# Side-chain choices in a minibinder against cytochrome b5 reductase 2

The target is the FAD-binding FR-type domain of NADH-cytochrome b5 reductase 2 from Aspergillus niger.

Target sequence: QGWFDLKLSEIEVLNHNTKRLRFEFEDKEALSGLQVASALLTKFKPADAKAVIRPYTPTSDEETPGYIDLVVKVYPNGPMSEHLHSMNVGQRLDFKGPIVKYPWE

Starting minibinder, 76 residues: SYRDELKEYFKNKEFKKAKKLLRKKLPKKLYKRFDEAYDAGIKLIEEEVPDIPEQGEYLARDMVDAFEIIIEKLKR

Co-folded model of the target and the binder:
Amino acid sequence: QGWFDLKLSEIEVLNHNTKRLRFEFEDKEALSGLQVASALLTKFKPADAKAVIRPYTPTSDEETPGYIDLVVKVYPNGPMSEHLHSMNVGQRLDFKGPIVKYPWE
Amino acid sequence: SYRDELKEYFKNKEFKKAKKLLRKKLPKKLYKRFDEAYDAGIKLIEEEVPDIPEQGEYLARDMVDAFEIIIEKLKR
């Protein structure tokens, strides 16, 4: 309960170990009013291992509707950072966090 | 060392001490934003993942990086 998934829509390679990843909400108007830099949990489940859960802080502005950006540095033996760097556009990732999704509701 | 001190604070669940140590890397104008984001992040981790020492360290590492990006956006 409380987990939602977002679709990876953009990948920007910033340097040899850092990417900006854009994850889109289904509702393009979703993010109005969210506090900038509020952390989210990310989750993925490898086929033969326990789910990996790690916190990430978005770098996108709170006034940007429809998506969040994560800037992710990959670390050796960091299972989530390695997973994030291996993702392709169109794949989805589970998120959870204190997001105010509906400021007009 | 800074990292050893930070690890010990998370191990002992001394989240306020960790917060004060982390925010020293930031301009004072961002302290309120950082404190609010940090407190919300710690609460989220405590509610969802009980292994706080490691998850707190992951939170701290990424938050500093994210705030450095925010600082660059505020330079004008």

Every structure and binding effect described here is computed, and nothing has been measured.

The binder initially meets the target with two helices. Helix 3 lays L44, I45 and E48 against a largely nonpolar patch that includes target L40, L41, P55 and K96. Helix 4 follows the target segment from R54 to T59, where a strand runs into a loop. Each step makes two substitutions in the baseline, the best design so far.

## The middle of helix 4

Step 1, A40M/D62K, gives a large predicted loss. Binder A40 has no stable contact, whereas D62 rests on target Y56 and hydrogen-bonds to the T57 backbone. Lysine reverses the charge and cannot accept such a bond, but the variant cannot be placed reliably, so its contacts are unknown.

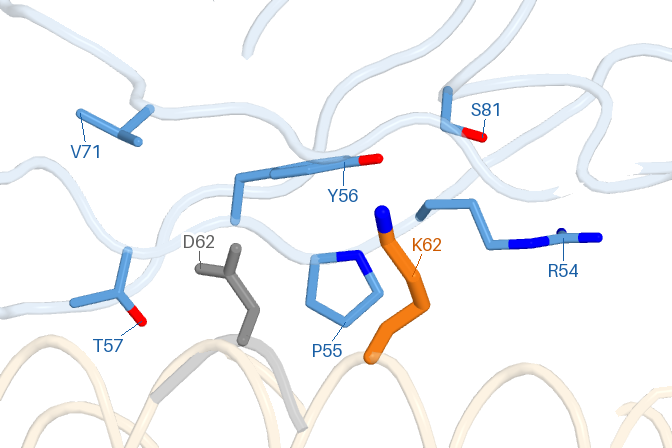
D62K overlaid on the baseline pose near target R54, Y56 and T57, with the old side chain gray, the new one orange and target residues blue. These views use one predicted model apiece and draw its polar contacts as dashes; the discussion ignores those that don't recur across predictions.

In step 2, R33I/D62M underperforms badly in silico. Binder I33 only grazes target A37, and M62 stays against target Y56 without the bond to T57. The binder shifts, losing contacts with target L40 and T59, which suggests that packing alone cannot replace the carboxylate.

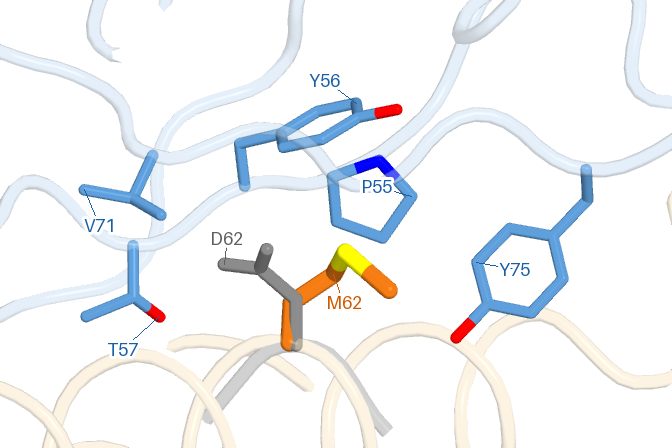
D62M beside target P55, Y56 and T57.

Step 3 tries E36L/Y58Q, and the predicted loss is large. Binder E36 hardly reaches the target, while the Y58 ring lies on target R54 and P55. Losing that packing may matter, but no dependable pose emerges to show it.

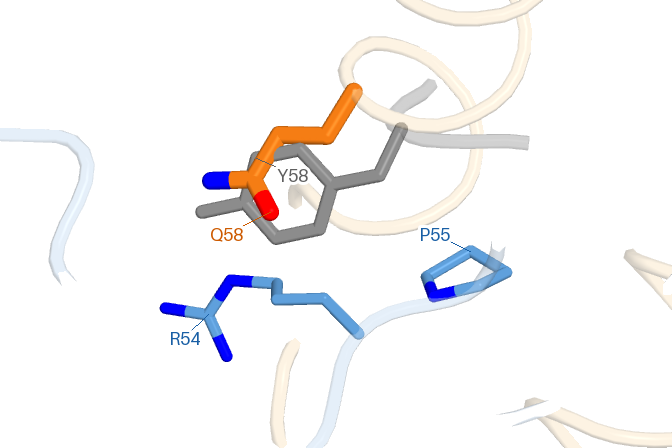
Y58Q with target R54 and P55.

I45M/A66S, in step 4, also brings a large predicted loss. Methionine preserves binder I45's contact with target P55, but serine gives up A66's packing on target T57. The binder moves, and its K73 loses a hydrogen bond to the target T59 backbone. A hydroxyl may be awkward where a methyl sat.

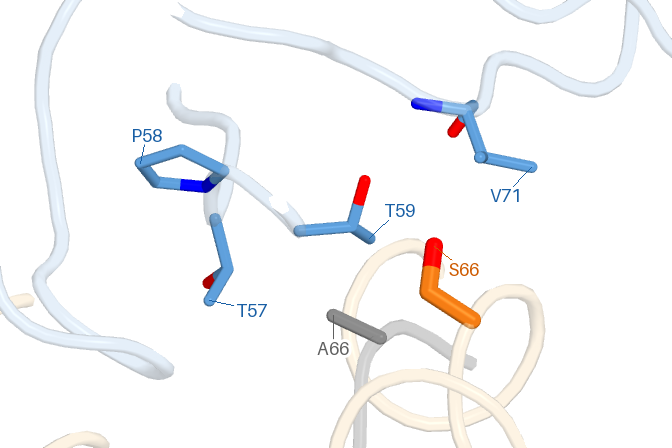
A66S near target T57, T59 and V71.

With A66L/F67K, step 5 underperforms in silico. Binder position 66 trades target T57 for V71, and K67 abandons the phenylalanine's contact with target A37. New contacts elsewhere, including a salt bridge from binder R76 to target D61, apparently do not compensate.

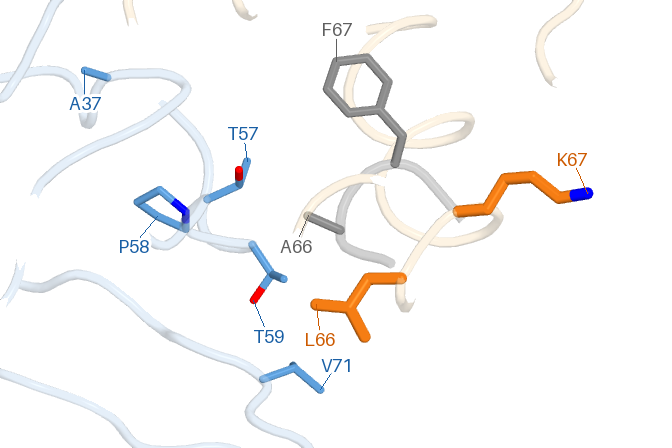
A66L/F67K among target A37, T57 and V71.

## The end of helix 3

Step 6, Y9L/E48W, gives a large predicted gain and becomes the baseline. Binder position 9 has no lasting target contact with either residue. Binder E48 lies against target L41 and K96, forming a salt bridge with the lysine. Tryptophan sacrifices that bridge but keeps both neighbors and also reaches target W3. Its broad ring plausibly covers this patch better, although the two substitutions are not tested separately.

The pose shifts too. Binder Q55 now hydrogen-bonds to target R54, binder Y58 moves to target N77, and binder R61 bonds to the target P76 backbone. In this arrangement, binder D62 forms a salt bridge with target R54.

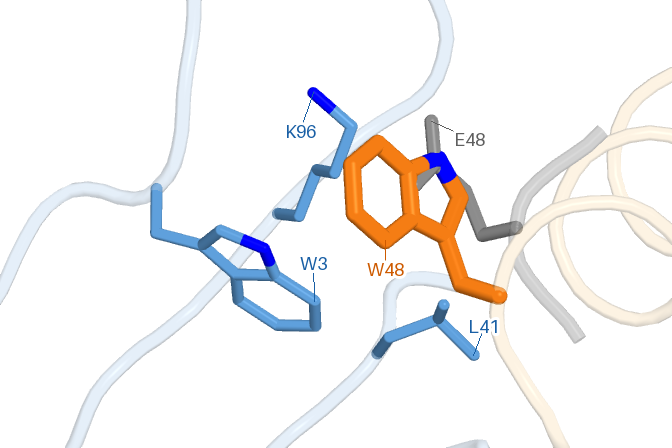
E48W with target W3, L41 and K96.

## Helix 4 along the target strand and loops

Step 7 introduces I70V/R76M, with essentially no predicted change. Valine, though smaller, touches target A37 and T57 as isoleucine does. The binder's terminal R76 only brushes target T59, so little is given up when methionine makes no contact.

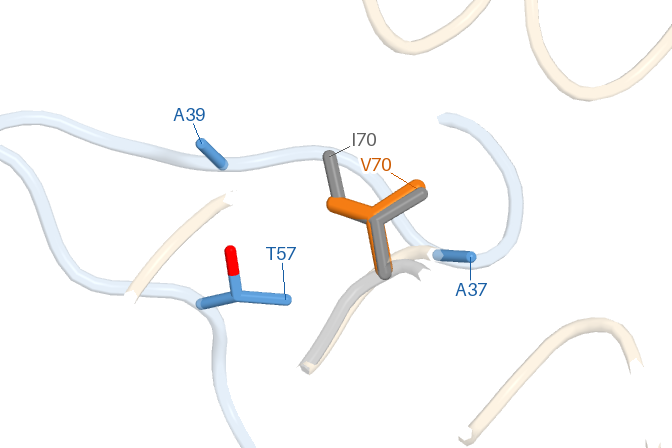
I70V beside target A37, A39 and T57.

D62E/K73I produces a predicted loss in step 8. The glutamate retains the bridge to target R54 and adds a hydrogen bond to Y56. Binder K73 bonds to the backbone of target P58 and S60 and pairs with target E62, while isoleucine keeps only the packing on target A37. Those missing polar contacts may contribute.

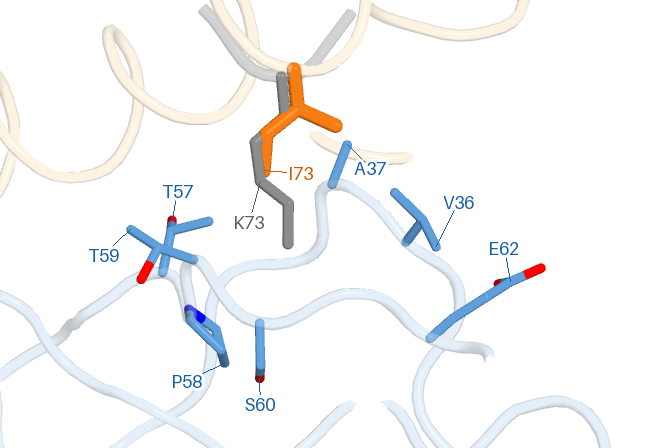
K73I near target A37, P58, S60 and E62.

Step 9, A37Y/A66L, underperforms by a wide margin in silico. Both larger residues touch more of the target: tyrosine reaches its Q35, A37 and S38, and leucine adds its A39. However, binder A66's backbone hydrogen bond to target T57 disappears, as do contacts made by binder R61, I69 and K73. The added bulk may keep helix 4 from seating closely.

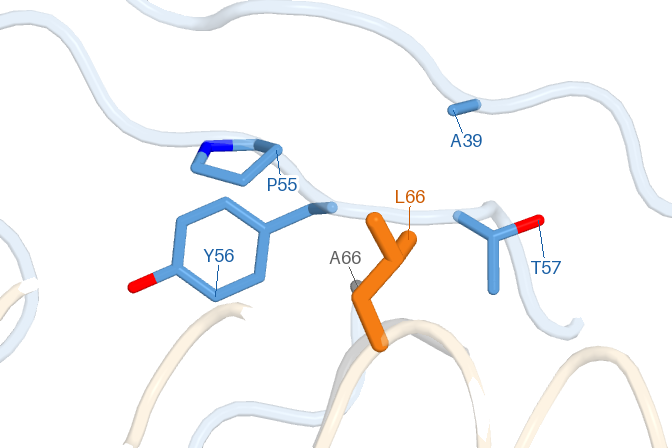
A66L against target A39, P55, Y56 and T57.

In step 10, D62E/D65E is level with the baseline in silico. Binder position 62 still pairs with target R54, and position 65 still hydrogen-bonds to target Y75. Both sites seem to tolerate a longer acid, with no net benefit from the extra packing.

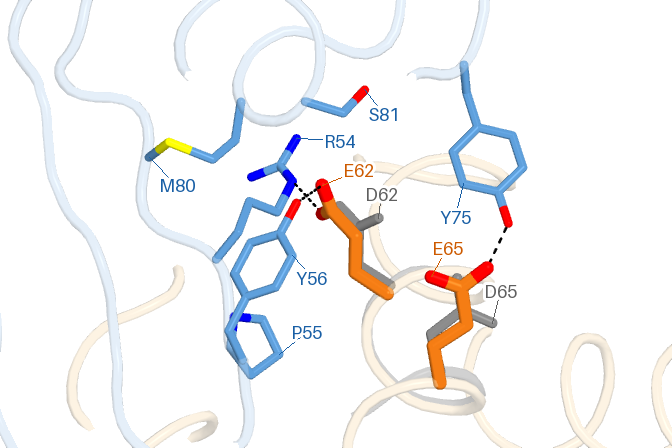
D62E/D65E with target R54, Y56 and Y75.

For D62K/R76M, step 11, the predicted loss is large, and no reliable pose results. Because R76M is tolerated in step 7, suspicion falls on the lysine, which would put a positive charge beside target R54 in place of a salt bridge.

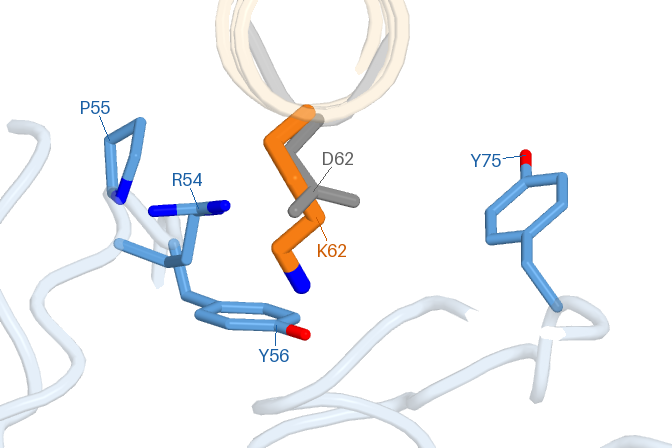
D62K overlaid on the baseline pose near target R54, Y56 and Y75.

Step 12 combines D62S/K73H and underperforms heavily in silico. Serine contacts target Y56 and the T57 backbone instead of R54, while histidine holds none of the lysine's contacts. Helix 4 thus loses salt bridges at both its middle and its end.

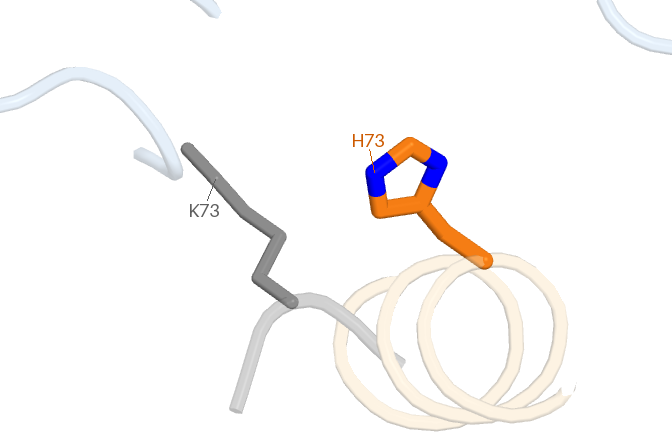
K73H with the baseline binder overlaid on the new pose and no target residue near enough to draw.

## Around target R54, Y75 and the flanking loops

Step 13, Y58Q/L59D, registers a predicted loss. Binder position 58 moves from target N77 to G78, and D59 adds a salt bridge to target R54, where leucine simply packed. Meanwhile, binder Q55 loses its hydrogen bond to that arginine and D62 its packing there. The extra acid may disturb the arginine's existing partners.

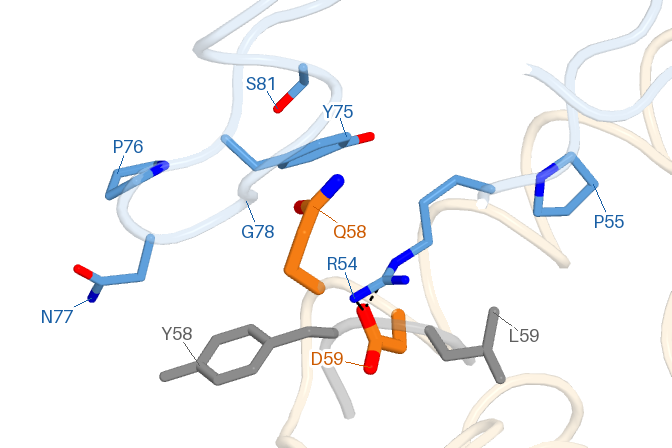
Y58Q/L59D near target R54, N77 and G78.

R61V/A66L underperforms in silico in step 14. Valine still touches target Y75 but cannot make the arginine's bond to target P76. Leucine again reaches target A39 and loses the backbone bond to T57, consistent with limited room at binder position 66.

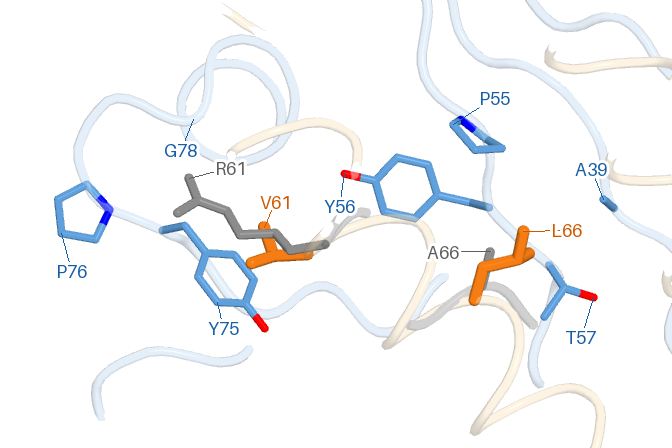
R61V/A66L with target A39, T57, Y75 and P76.

Step 15 makes A40W/K73Q, for a predicted loss. Tryptophan finds no partner beyond target P98, which alanine already touches. Glutamine keeps target A37 and the bond to P58, but loses target S60 and E62. Either the bulk or the lost polar contacts could be responsible.

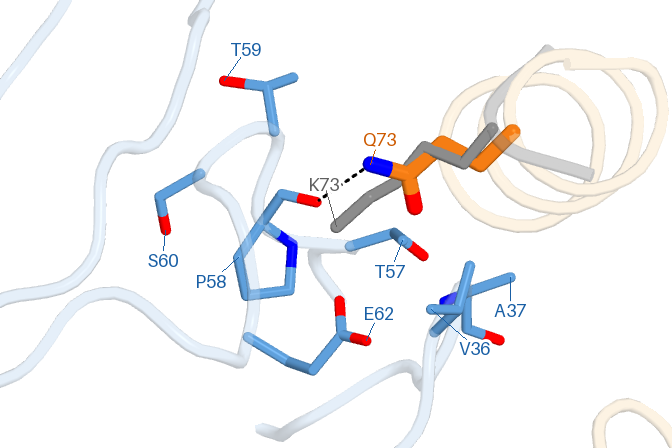
K73Q beside target A37, P58, S60 and E62.

In step 16, R33Q/R61G leaves predicted binding about the same. Binder position 33 remains at the fringe, near target V36. Glycine drops the contacts with target Y75 and P76, while binder Y58 picks up target G78 and P79. The arginine's contacts therefore look dispensable.

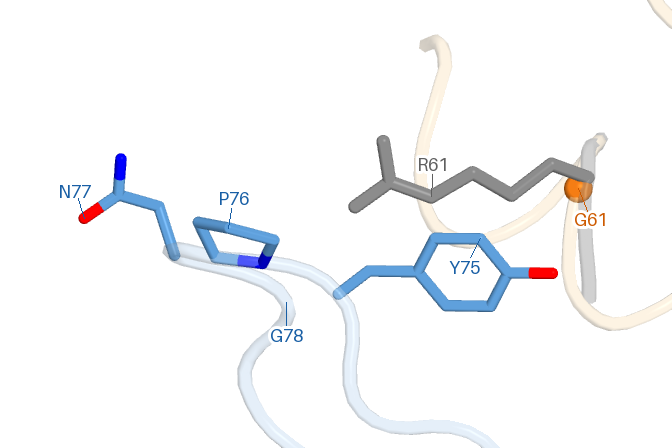
R61G near target Y75 and P76.

R33Q/D62A, step 17, shows a large predicted loss. Alanine cannot pair with target R54 and only skims target A37 and T57 as the binder shifts. Since R33Q is tolerated in the preceding step, removal of the acid is the likely cause.

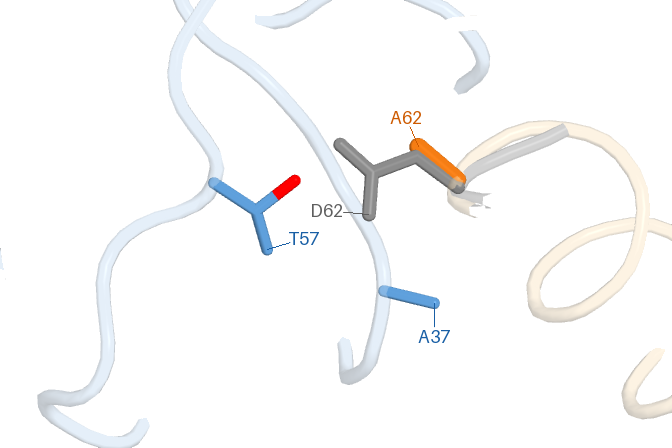
D62A near target A37 and T57, with the baseline binder overlaid on the new pose.

Step 18, I69T/K73L, roughly matches the baseline in silico. Threonine keeps target T57 but releases T59, while leucine lies against target A37 and T59. All the lysine's polar contacts are gone, so they are not essential, perhaps because the new packing offsets them.

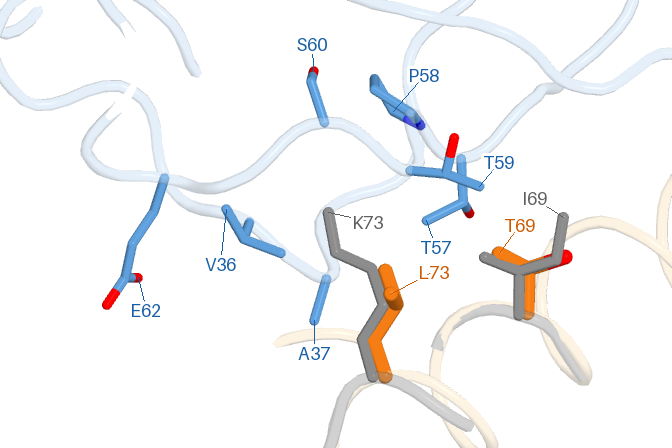
I69T/K73L with target A37, T57 and T59.

With E54K/Y58S, step 19 outperforms the baseline in silico and replaces it. Binder position 54 has no persistent target contact before or after. Serine exchanges the ring's packing on target N77 for a hydrogen bond to target R54, and binder R61 loses its bond to target P76. A short hydroxyl may fit beside the target arginine where glutamine makes no such bond, though the charge reversal at binder position 54 could also contribute.

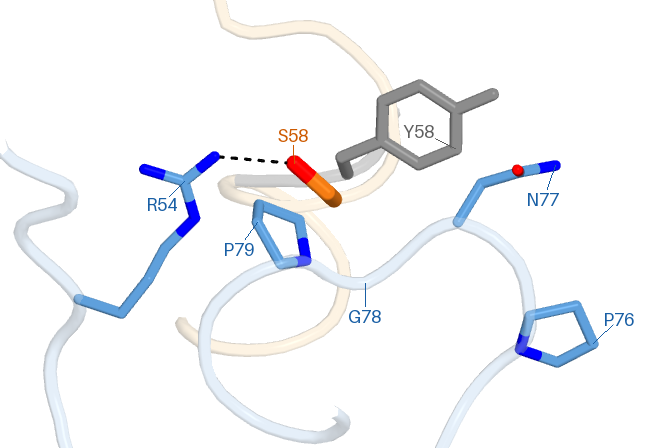
Y58S near target R54, N77 and G78.

## The whole interface

The best design carries Y9L/E48W/E54K/Y58S, from steps 6 and 19. It shows a large predicted gain over the start, and its interface is modelled with confidence.

Final sequence: SYRDELKELFKNKEFKKAKKLLRKKLPKKLYKRFDEAYDAGIKLIEEWVPDIPKQGESLARDMVDAFEIIIEKLKR

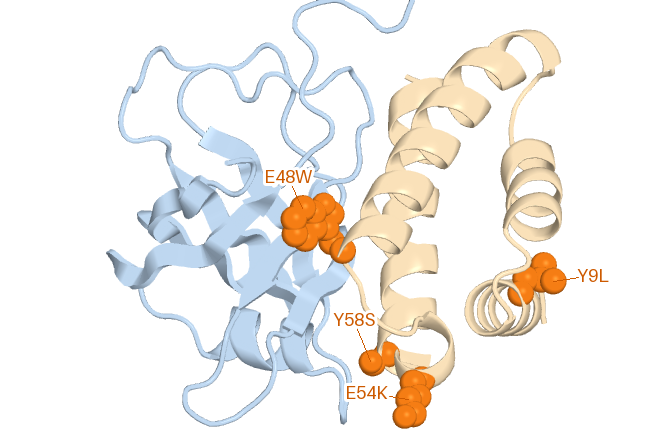
The final complex, with the target pale blue, the binder pale orange and side chains that differ from the start as orange spheres.

On binder helix 3, the predictions favor nonpolar coverage: L44 over target L40 and L41, I45 on target P55, and a large aromatic at position 48 against target W3, L41 and K96.

On helix 4, they most consistently favor an acid at position 62. Glutamate can be tolerated, but every variant with lysine, methionine, serine or alanine there suffers a large predicted loss. Its partner, target R54, is best surrounded by neutral residues, with binder Q55 and S58 supplying hydrogen bonds and L59 packing alongside. Binder position 66 is best left as alanine, close against target P55 to T57. At binder position 73, lysine's polar contacts suit the target loop, and leucine is an alternative when paired with I69T. Binder positions 33, 61 and 76 appear more permissive.

The predictions argue against removing the acid at binder position 62, enlarging A66, or adding bulk at binder positions 37 and 40, with the caution that each change is seen only alongside another. Extra contacts alone bring no assurance of a predicted gain, especially when they displace existing ones.